Q: Which surface of the target does the binder cover?

A: The target is a response regulator from Cyanophyceae. The binder, an 89-residue minibinder, lays its first two helices across an exposed strand and the helices beside it. All structures and outcomes here are computed predictions, with no laboratory measurement behind them.

Q: The target sequence is: MDAALEENQKFDILIVDDVRDNIRLLSDLLVKQGYNVRKATTGGMALRAIEALAPDLILLDIKMADMNGYEICSSLKANPSTCAIPVIFLSAADELADKVKAFQVGGIDYIPKPFHLDEVLIKVKTQLTIYQLRQQLEECESQLQQALNQLRALGQ

The starting binder, which is the first reference, is: SPMRKLTMRQAFRLANRFDDESSQAADQFAIRLGDRGYLAAGPDSEPKEASEDDLREALDEFIEETGPSPATEAALREYLGDIIDYMFR

Predicted complex (target, then binder):
């Protein structure tokens, strides 16, 4: 259990939601699991936070006063420096159109409101695991390419 | 004694111990320090040298500009204390 908390401490999660109770609930849950959590109550704050340090995962509310969450996600996916960051939308439970739209703009999953805490934890863990595995695969491919280049330089 | 480098990630981690409004304010202050070059963007970058007075001045300016509640202001001053302890002690 202590090893799991230490493992999670390497991940940075950004929560974007303009409802204070939602931020408190999600933040308390994720911090208790050992994650580093940043919080933004506006789309503008979210974009500044992402620019300052790219998070490993974003929980993104769709409806905020200053910006539409779909527009934020679409802009992140269009930018090569942020397009790999997994985005999980926070959405109203009963809207199929919101689910389809979330995936169309590049969201990787969604969590319906009201939150079920075990669903939040499972979805966050799953996406961070996938993200970490993709990064490990890229590192392995880079190491293989470097080894092949070294062999070619030696005439092998 | 020489200033120990603090990264943006480390500064955000220090903010996690505060309540939501205070941790959000601490994150915004850390971004301000990063904008001034006082925090390292990552482990391979080198920040500008800063004195304790430079950091205190930055916080005083931040507090004046953002007008936080007295509770949030107190948390921000504790947060600065954590940063100074890391960097200089």
């Amino acid at each position: 259990m202590d090893a799991a908390l230490e493992e999670n401490q390497k991940f940075d999660i950004l929560i974007v939601d303009d409802v204070r109770d939602n931020i408190r609930l999600l933040s308390d849950l994720l911090v208790k699991q050992g994650y580093n959590v940043r919080k933004a109550t506006t789309g503008g704050m979210a974009l500044r936070a992402i620019e300052a340090l790219a998070p490993d995962l974003i929980l993104l509310d769709i409806k905020m006063a200053d910006m539409n969450g779909y527009e934020i996600c679409s802009s992140l996916k269009a930018n090569p420096s942020t397009c790999a960051i997994p985005v999980i939308f926070l959405s109203a439970a009963d809207e199929l159109a919101d689910k389809v739209k979330a995936f169309q703009v590049g969201g990787i999953d969604y969590i319906p409101k009201p939150f079920h805490l075990d669903e939040v934890l499972i979805k966050v863990k799953t996406q961070l695991t996938i993200y970490q595995l993709r990064q490990q695969l890229e590192e392995c491919e880079s190491q293989l390419q470097q080894a092949l280049n070294q062999l070619r330089a030696l005439g092998q | 004694s020489p200033m120990r480098k603090l990264t943006m990630r480390q500064a955000f981690r220090l903010a996690n111990r505060f309540d939501d409004e205070s941790s959000q304010a601490a994150d915004q202050f850390a971004i301000r320090l990063g904008d001034r070059g006082y925090l390292a963007a990552g482990p391979d970058s080198e920040p500008k040298e800063a004195s304790e007075d430079d950091l205190r001045e930055a916080l005083d300016e931040f507090i004046e500009e953002t007008g936080p509640s007295p509770a949030t202001e107190a948390a921000l001053r504790e947060y600065l204390g954590d940063i100074i302890d890391y960097m200089f002690r």

Binder F12, in helix 1, rests against target R38 and L53. In which direction does F12Y shift predicted affinity?

A: Downward; affinity likely drops, and the variant has no reliable placement on the target. The added hydroxyl may be hard to accommodate where the ring packs.

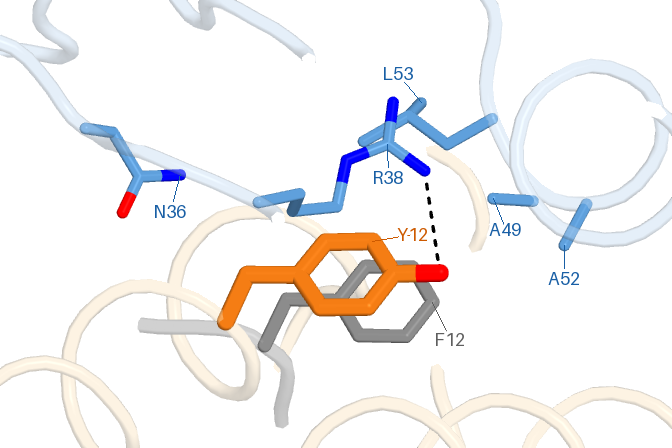
F12Y near target R38, A52 and L53, with the old side chain gray, the new one orange and target residues blue. Throughout, dashed lines are the polar contacts of just the one model drawn; some don't hold up in repeat predictions, and the text doesn't count them.

Q: Binder N16, in helix 1, hydrogen-bonds to target N36, while T72, in helix 4, makes no steady contact. Does N16Q/T72V retain less predicted affinity than the reference?

A: No, it holds more and becomes the reference. Q16 packs against target N36 and hydrogen-bonds to the backbone of V37, while V72 still makes no steady contact. The longer amide may reach the strand better, but neither edit can be credited alone.

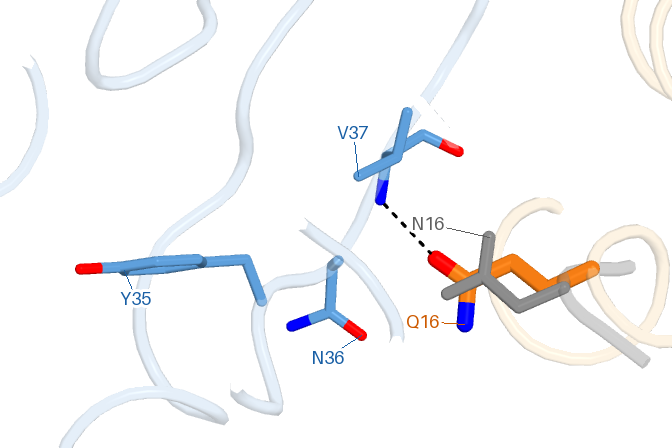
N16Q beside target Y35, N36 and V37.

Q: Binder D27, in helix 2, only grazes target R38 and K39. Which way does predicted affinity move with D27W?

A: Sharply downward. W27 hydrogen-bonds to the target's K39 backbone and lies against A40, M45 and A49, but binder Q16, D20 and S23 lose contacts with target N36 and K39. The bulky ring may displace its neighbours, and a negative charge beside two basic residues is gone.

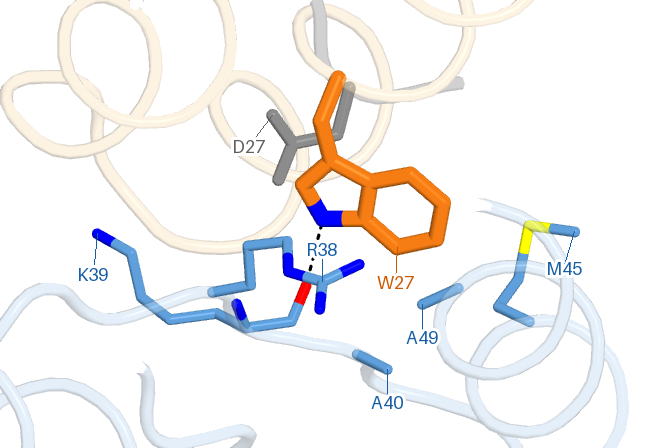
D27W with target R38, K39, A40, M45 and A49.

Q: Binder E21, in helix 2, forms a salt bridge with target R20. Predict how E21Y shifts affinity.

A: It likely drops steeply, and no dependable binding pose emerges. Tyrosine cannot supply the negative charge that probably holds this part of the binder to the arginine.

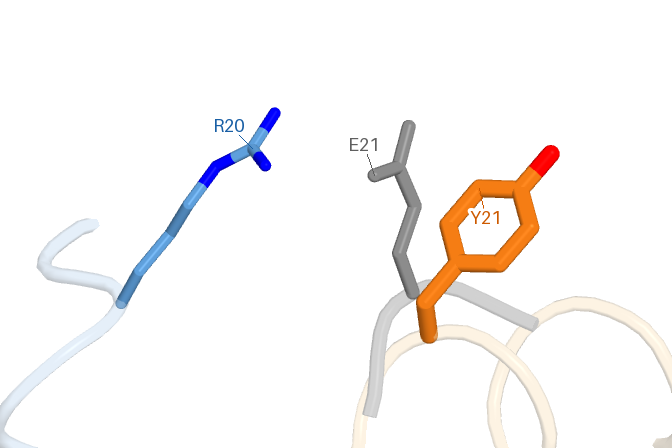
E21Y near target R20, laid onto the earlier design's pose.

Q: Does E21I, replacing the same partner of target R20, retain less predicted affinity than the reference?

A: Yes, far less, again without a settled pose. An aromatic and an aliphatic replacement fare alike, which suggests that the carboxylate matters.

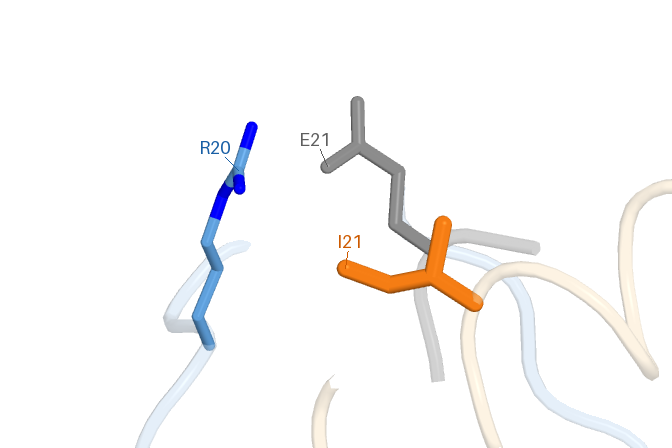
E21I near target R20, laid onto the earlier design's pose.

Q: Binder R9, in helix 1, leans on target L53. Where does predicted affinity go with R9Q?

A: It stays about level, and the reference keeps R9. Q9 also leans on target L53, so the contact probably needs the side chain's carbon stem more than its charge.

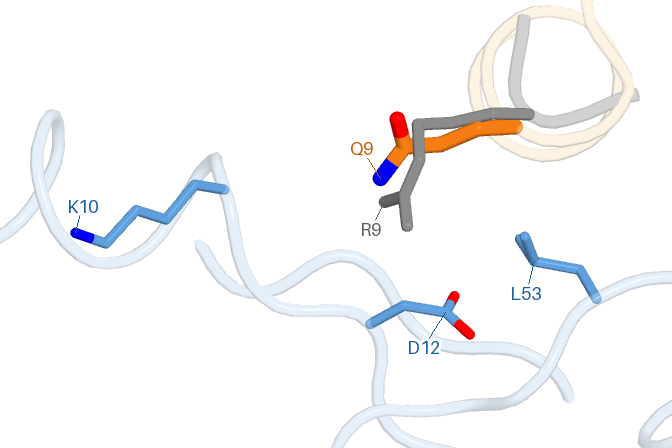
R9Q with target K10, D12 and L53.

Q: Binder A41 sits in a loop with no steady target contact. Predict the effect of A41P on affinity.

A: Affinity likely rises, and this variant becomes the reference. P41 makes no steady contact either, although binder R13 now packs against target N36. Proline may stiffen the loop, but the contacts do not establish the cause.

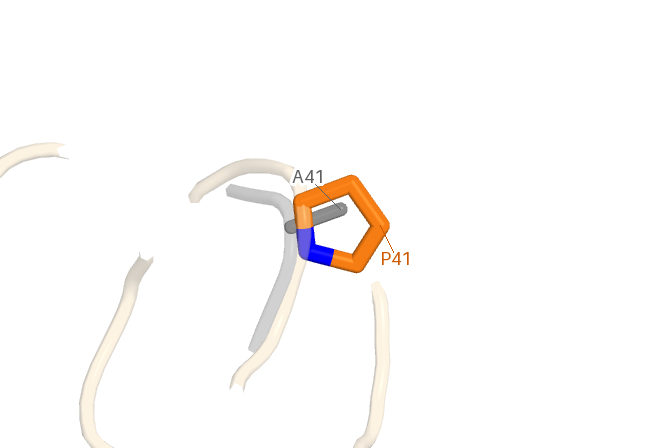
A41P, with no target residue close enough to be drawn.

Q: Binder D27 now just brushes target R38. Does D27Q retain less predicted affinity than the reference?

A: Yes, much less, and its placement is uncertain. Both glutamine and tryptophan add length and remove the charge, so a short acidic side chain seems to suit this basic patch despite little direct contact.

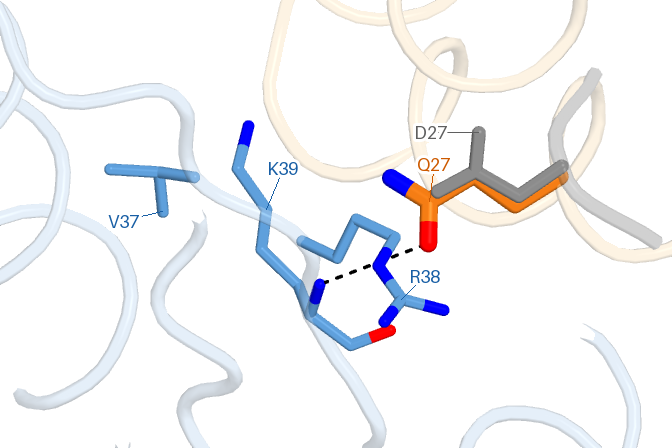
D27Q near target V37, R38 and K39.

Q: In the present reference, binder F12 nestles against target R38, A52 and L53. Which way does F12Y move predicted affinity here?

A: Far downward. Y12 keeps target R38 and L53 but loses A52, and binder R13 and Q16 stop packing against target N36. The hydroxyl may push the ring out of its largely nonpolar seat and disturb helix 1.

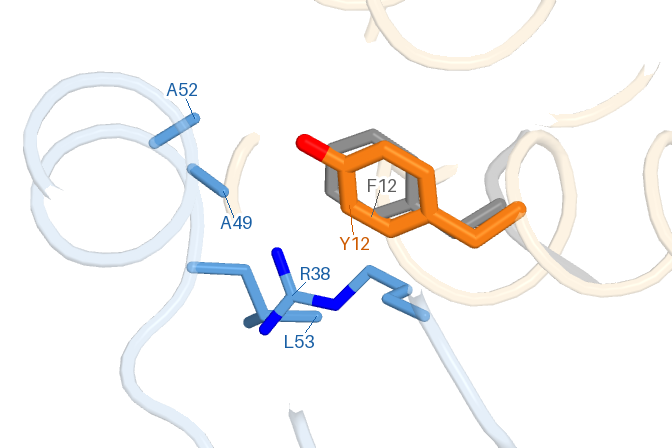
F12Y with target R38, A49, A52 and L53.

Q: Binder F12 has those same partners, and Q24, in helix 2, lies against target K39. Predict how F12Y/Q24D shifts affinity.

A: It likely falls a long way, with no trustworthy pose. F12Y alone already causes a large predicted loss, so the effect of Q24D cannot be read from this pair.

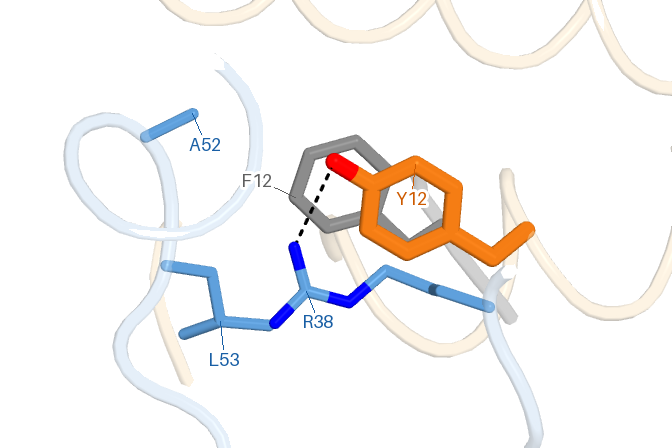
The F12Y edit of the pair, near target R38, A52 and L53.

Q: Does Q24M, changing only that neighbour of target K39, retain less predicted affinity than the reference?

A: No, it holds far more and becomes the reference. M24 packs against target K39, T41 and M45. Binder E21 also regains its salt bridge with target R20, and binder I31 meets target R48. A flexible, nonpolar side chain probably fits well between the lysine's stem and the target's methionine.

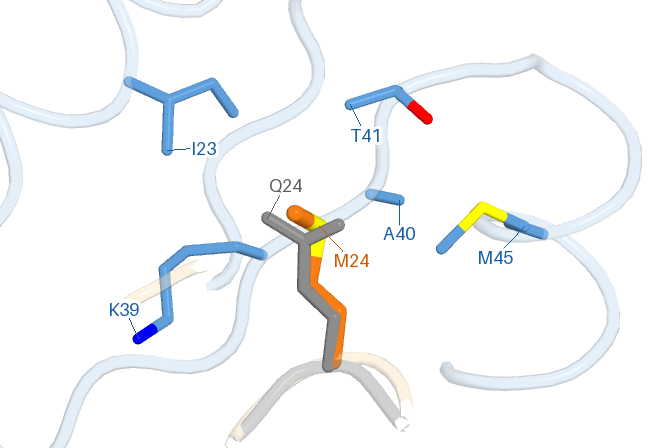
Q24M among target I23, K39, A40, T41 and M45.

Q: Binder Q16 packs against target N36 and hydrogen-bonds to both it and the V37 backbone. Which way does predicted affinity move with Q16W?

A: Steeply downward. W16 lies against target D12, R38 and L53, with a backbone hydrogen bond to K39, but the glutamine's bonds are gone. Binder F12 loses target R38 and A52, and binder R9 leaves target L53 and nears the like-charged R38. The large ring appears to force helix 1 out of position.

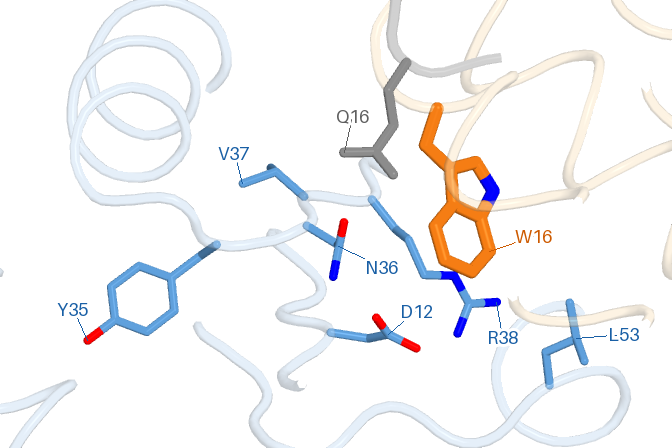
Q16W with target D12, N36, V37, R38 and L53.

Q: Binder R13, in helix 1, packs against target N36 and hydrogen-bonds to the backbone of target Q9. Predict how R13M shifts affinity.

A: Affinity likely drops. M13 makes no such hydrogen bond and hardly reaches target N36, and binder I31 loses target R48. Looser packing may account for the decline.

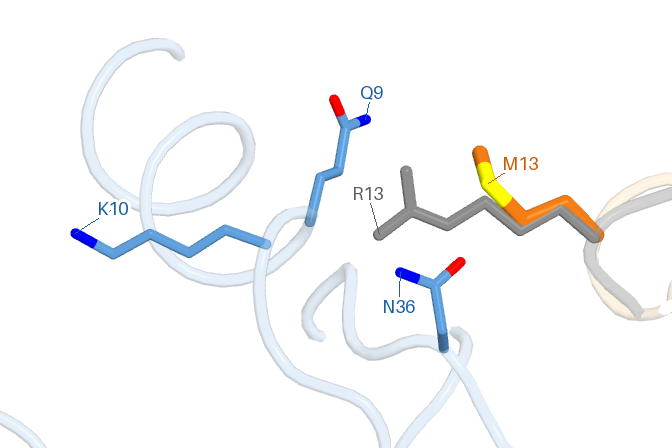
R13M near target Q9, K10 and N36.

Q: Binder M24 lies against target K39, T41 and M45. Does M24E retain less predicted affinity than the reference?

A: Yes, it retains less. E24 still packs against target T41 and M45, hydrogen-bonds to T41 and forms a salt bridge with R20. However, binder E21 loses its own bridge to that arginine, and neither binder E24 nor D20 packs against target K39. The new polar contacts seem to be a poor trade for the nonpolar fit.

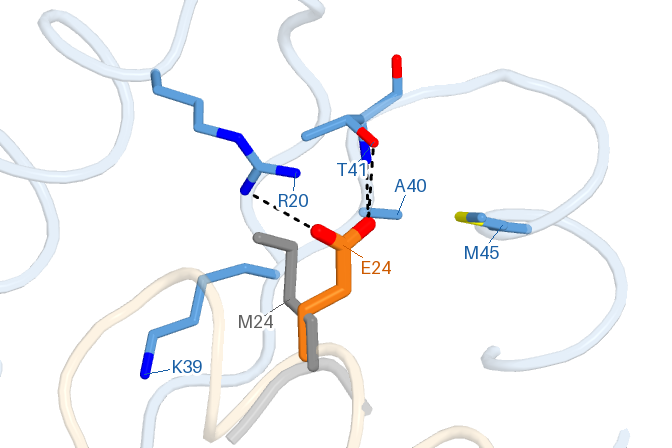
M24E with target R20, K39, T41 and M45.

Q: Binder M8, in helix 1, only skims target A52. Where does predicted affinity go with M8A?

A: Downward. A8 skims the same residue, and binder D20 even gains a salt bridge with target R24, so the contacts do not explain the loss.

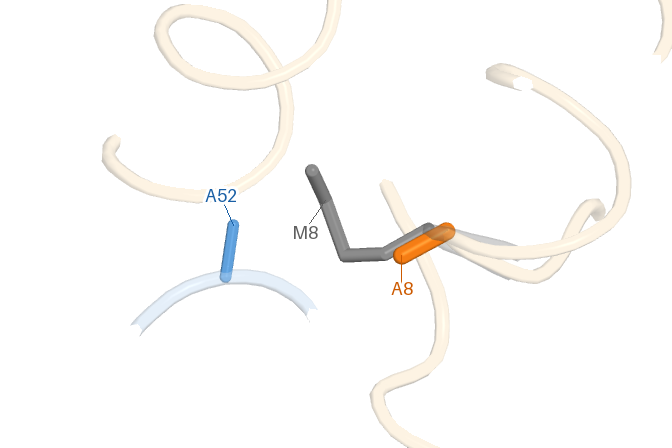
M8A near target A52.

Q: Binder R13 still packs against target N36 and bonds to the target's Q9 backbone. Predict the effect of R13L on affinity.

A: Affinity is likely about unchanged, so the reference keeps R13. L13 lacks the hydrogen bond but stays against target N36. Set beside R13M, this suggests that the packing matters more than the arginine's charge or hydrogen bond.

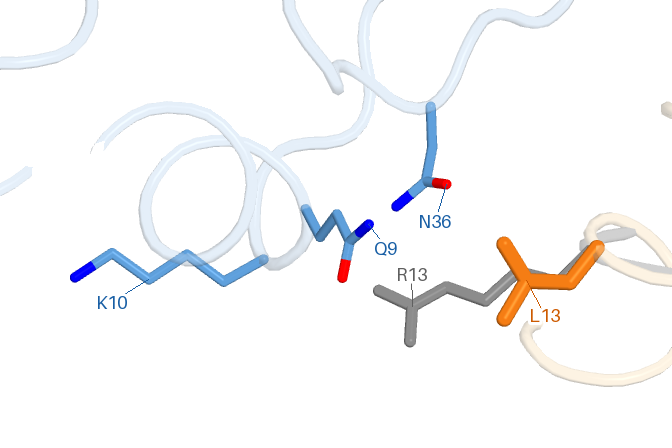
R13L near target Q9, K10 and N36.

Q: Which design is best overall?

A: The one carrying N16Q/Q24M/A41P/T72V. It is predicted to bind far better than the starting binder, with a confidently modelled interface.

Its sequence is: SPMRKLTMRQAFRLAQRFDDESSMAADQFAIRLGDRGYLAPGPDSEPKEASEDDLREALDEFIEETGPSPAVEAALREYLGDIIDYMFR

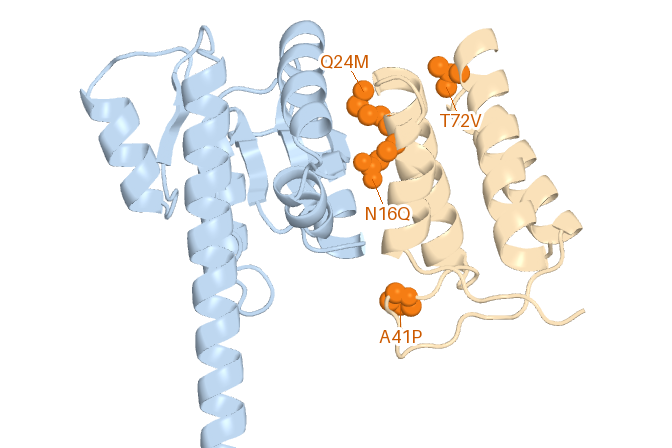
The whole final complex, with the target pale blue, the binder pale orange and the side chains that differ from the start as orange spheres.

Q: What does this target want from a binder?

A: In helix 1, the predictions favor phenylalanine at binder position 12, against target R38, A52 and L53. They favor a slim amide at 16 that hydrogen-bonds to target N36 and the V37 backbone, though glutamine's gain comes paired with T72V. Positions 9 and 13 seem to need packing against target L53 and N36, respectively, more than positive charge.

In helix 2, they favor methionine at 24, against target K39, T41 and M45, glutamate at 21 for target R20, and aspartate at 27 near target R38 and K39. Binder D20 and S23 also engage target K39, and binder I31 covers target R48 and A52, though these three are never varied. Binder M8 and P41 are favored for reasons the contacts leave open.

The predictions argue against tyrosine at binder position 12, tryptophan at 16, methionine at 13, glutamate at 24, and larger uncharged side chains in place of the acids at 21 and 27. New contacts at one position can come at the cost of established ones nearby.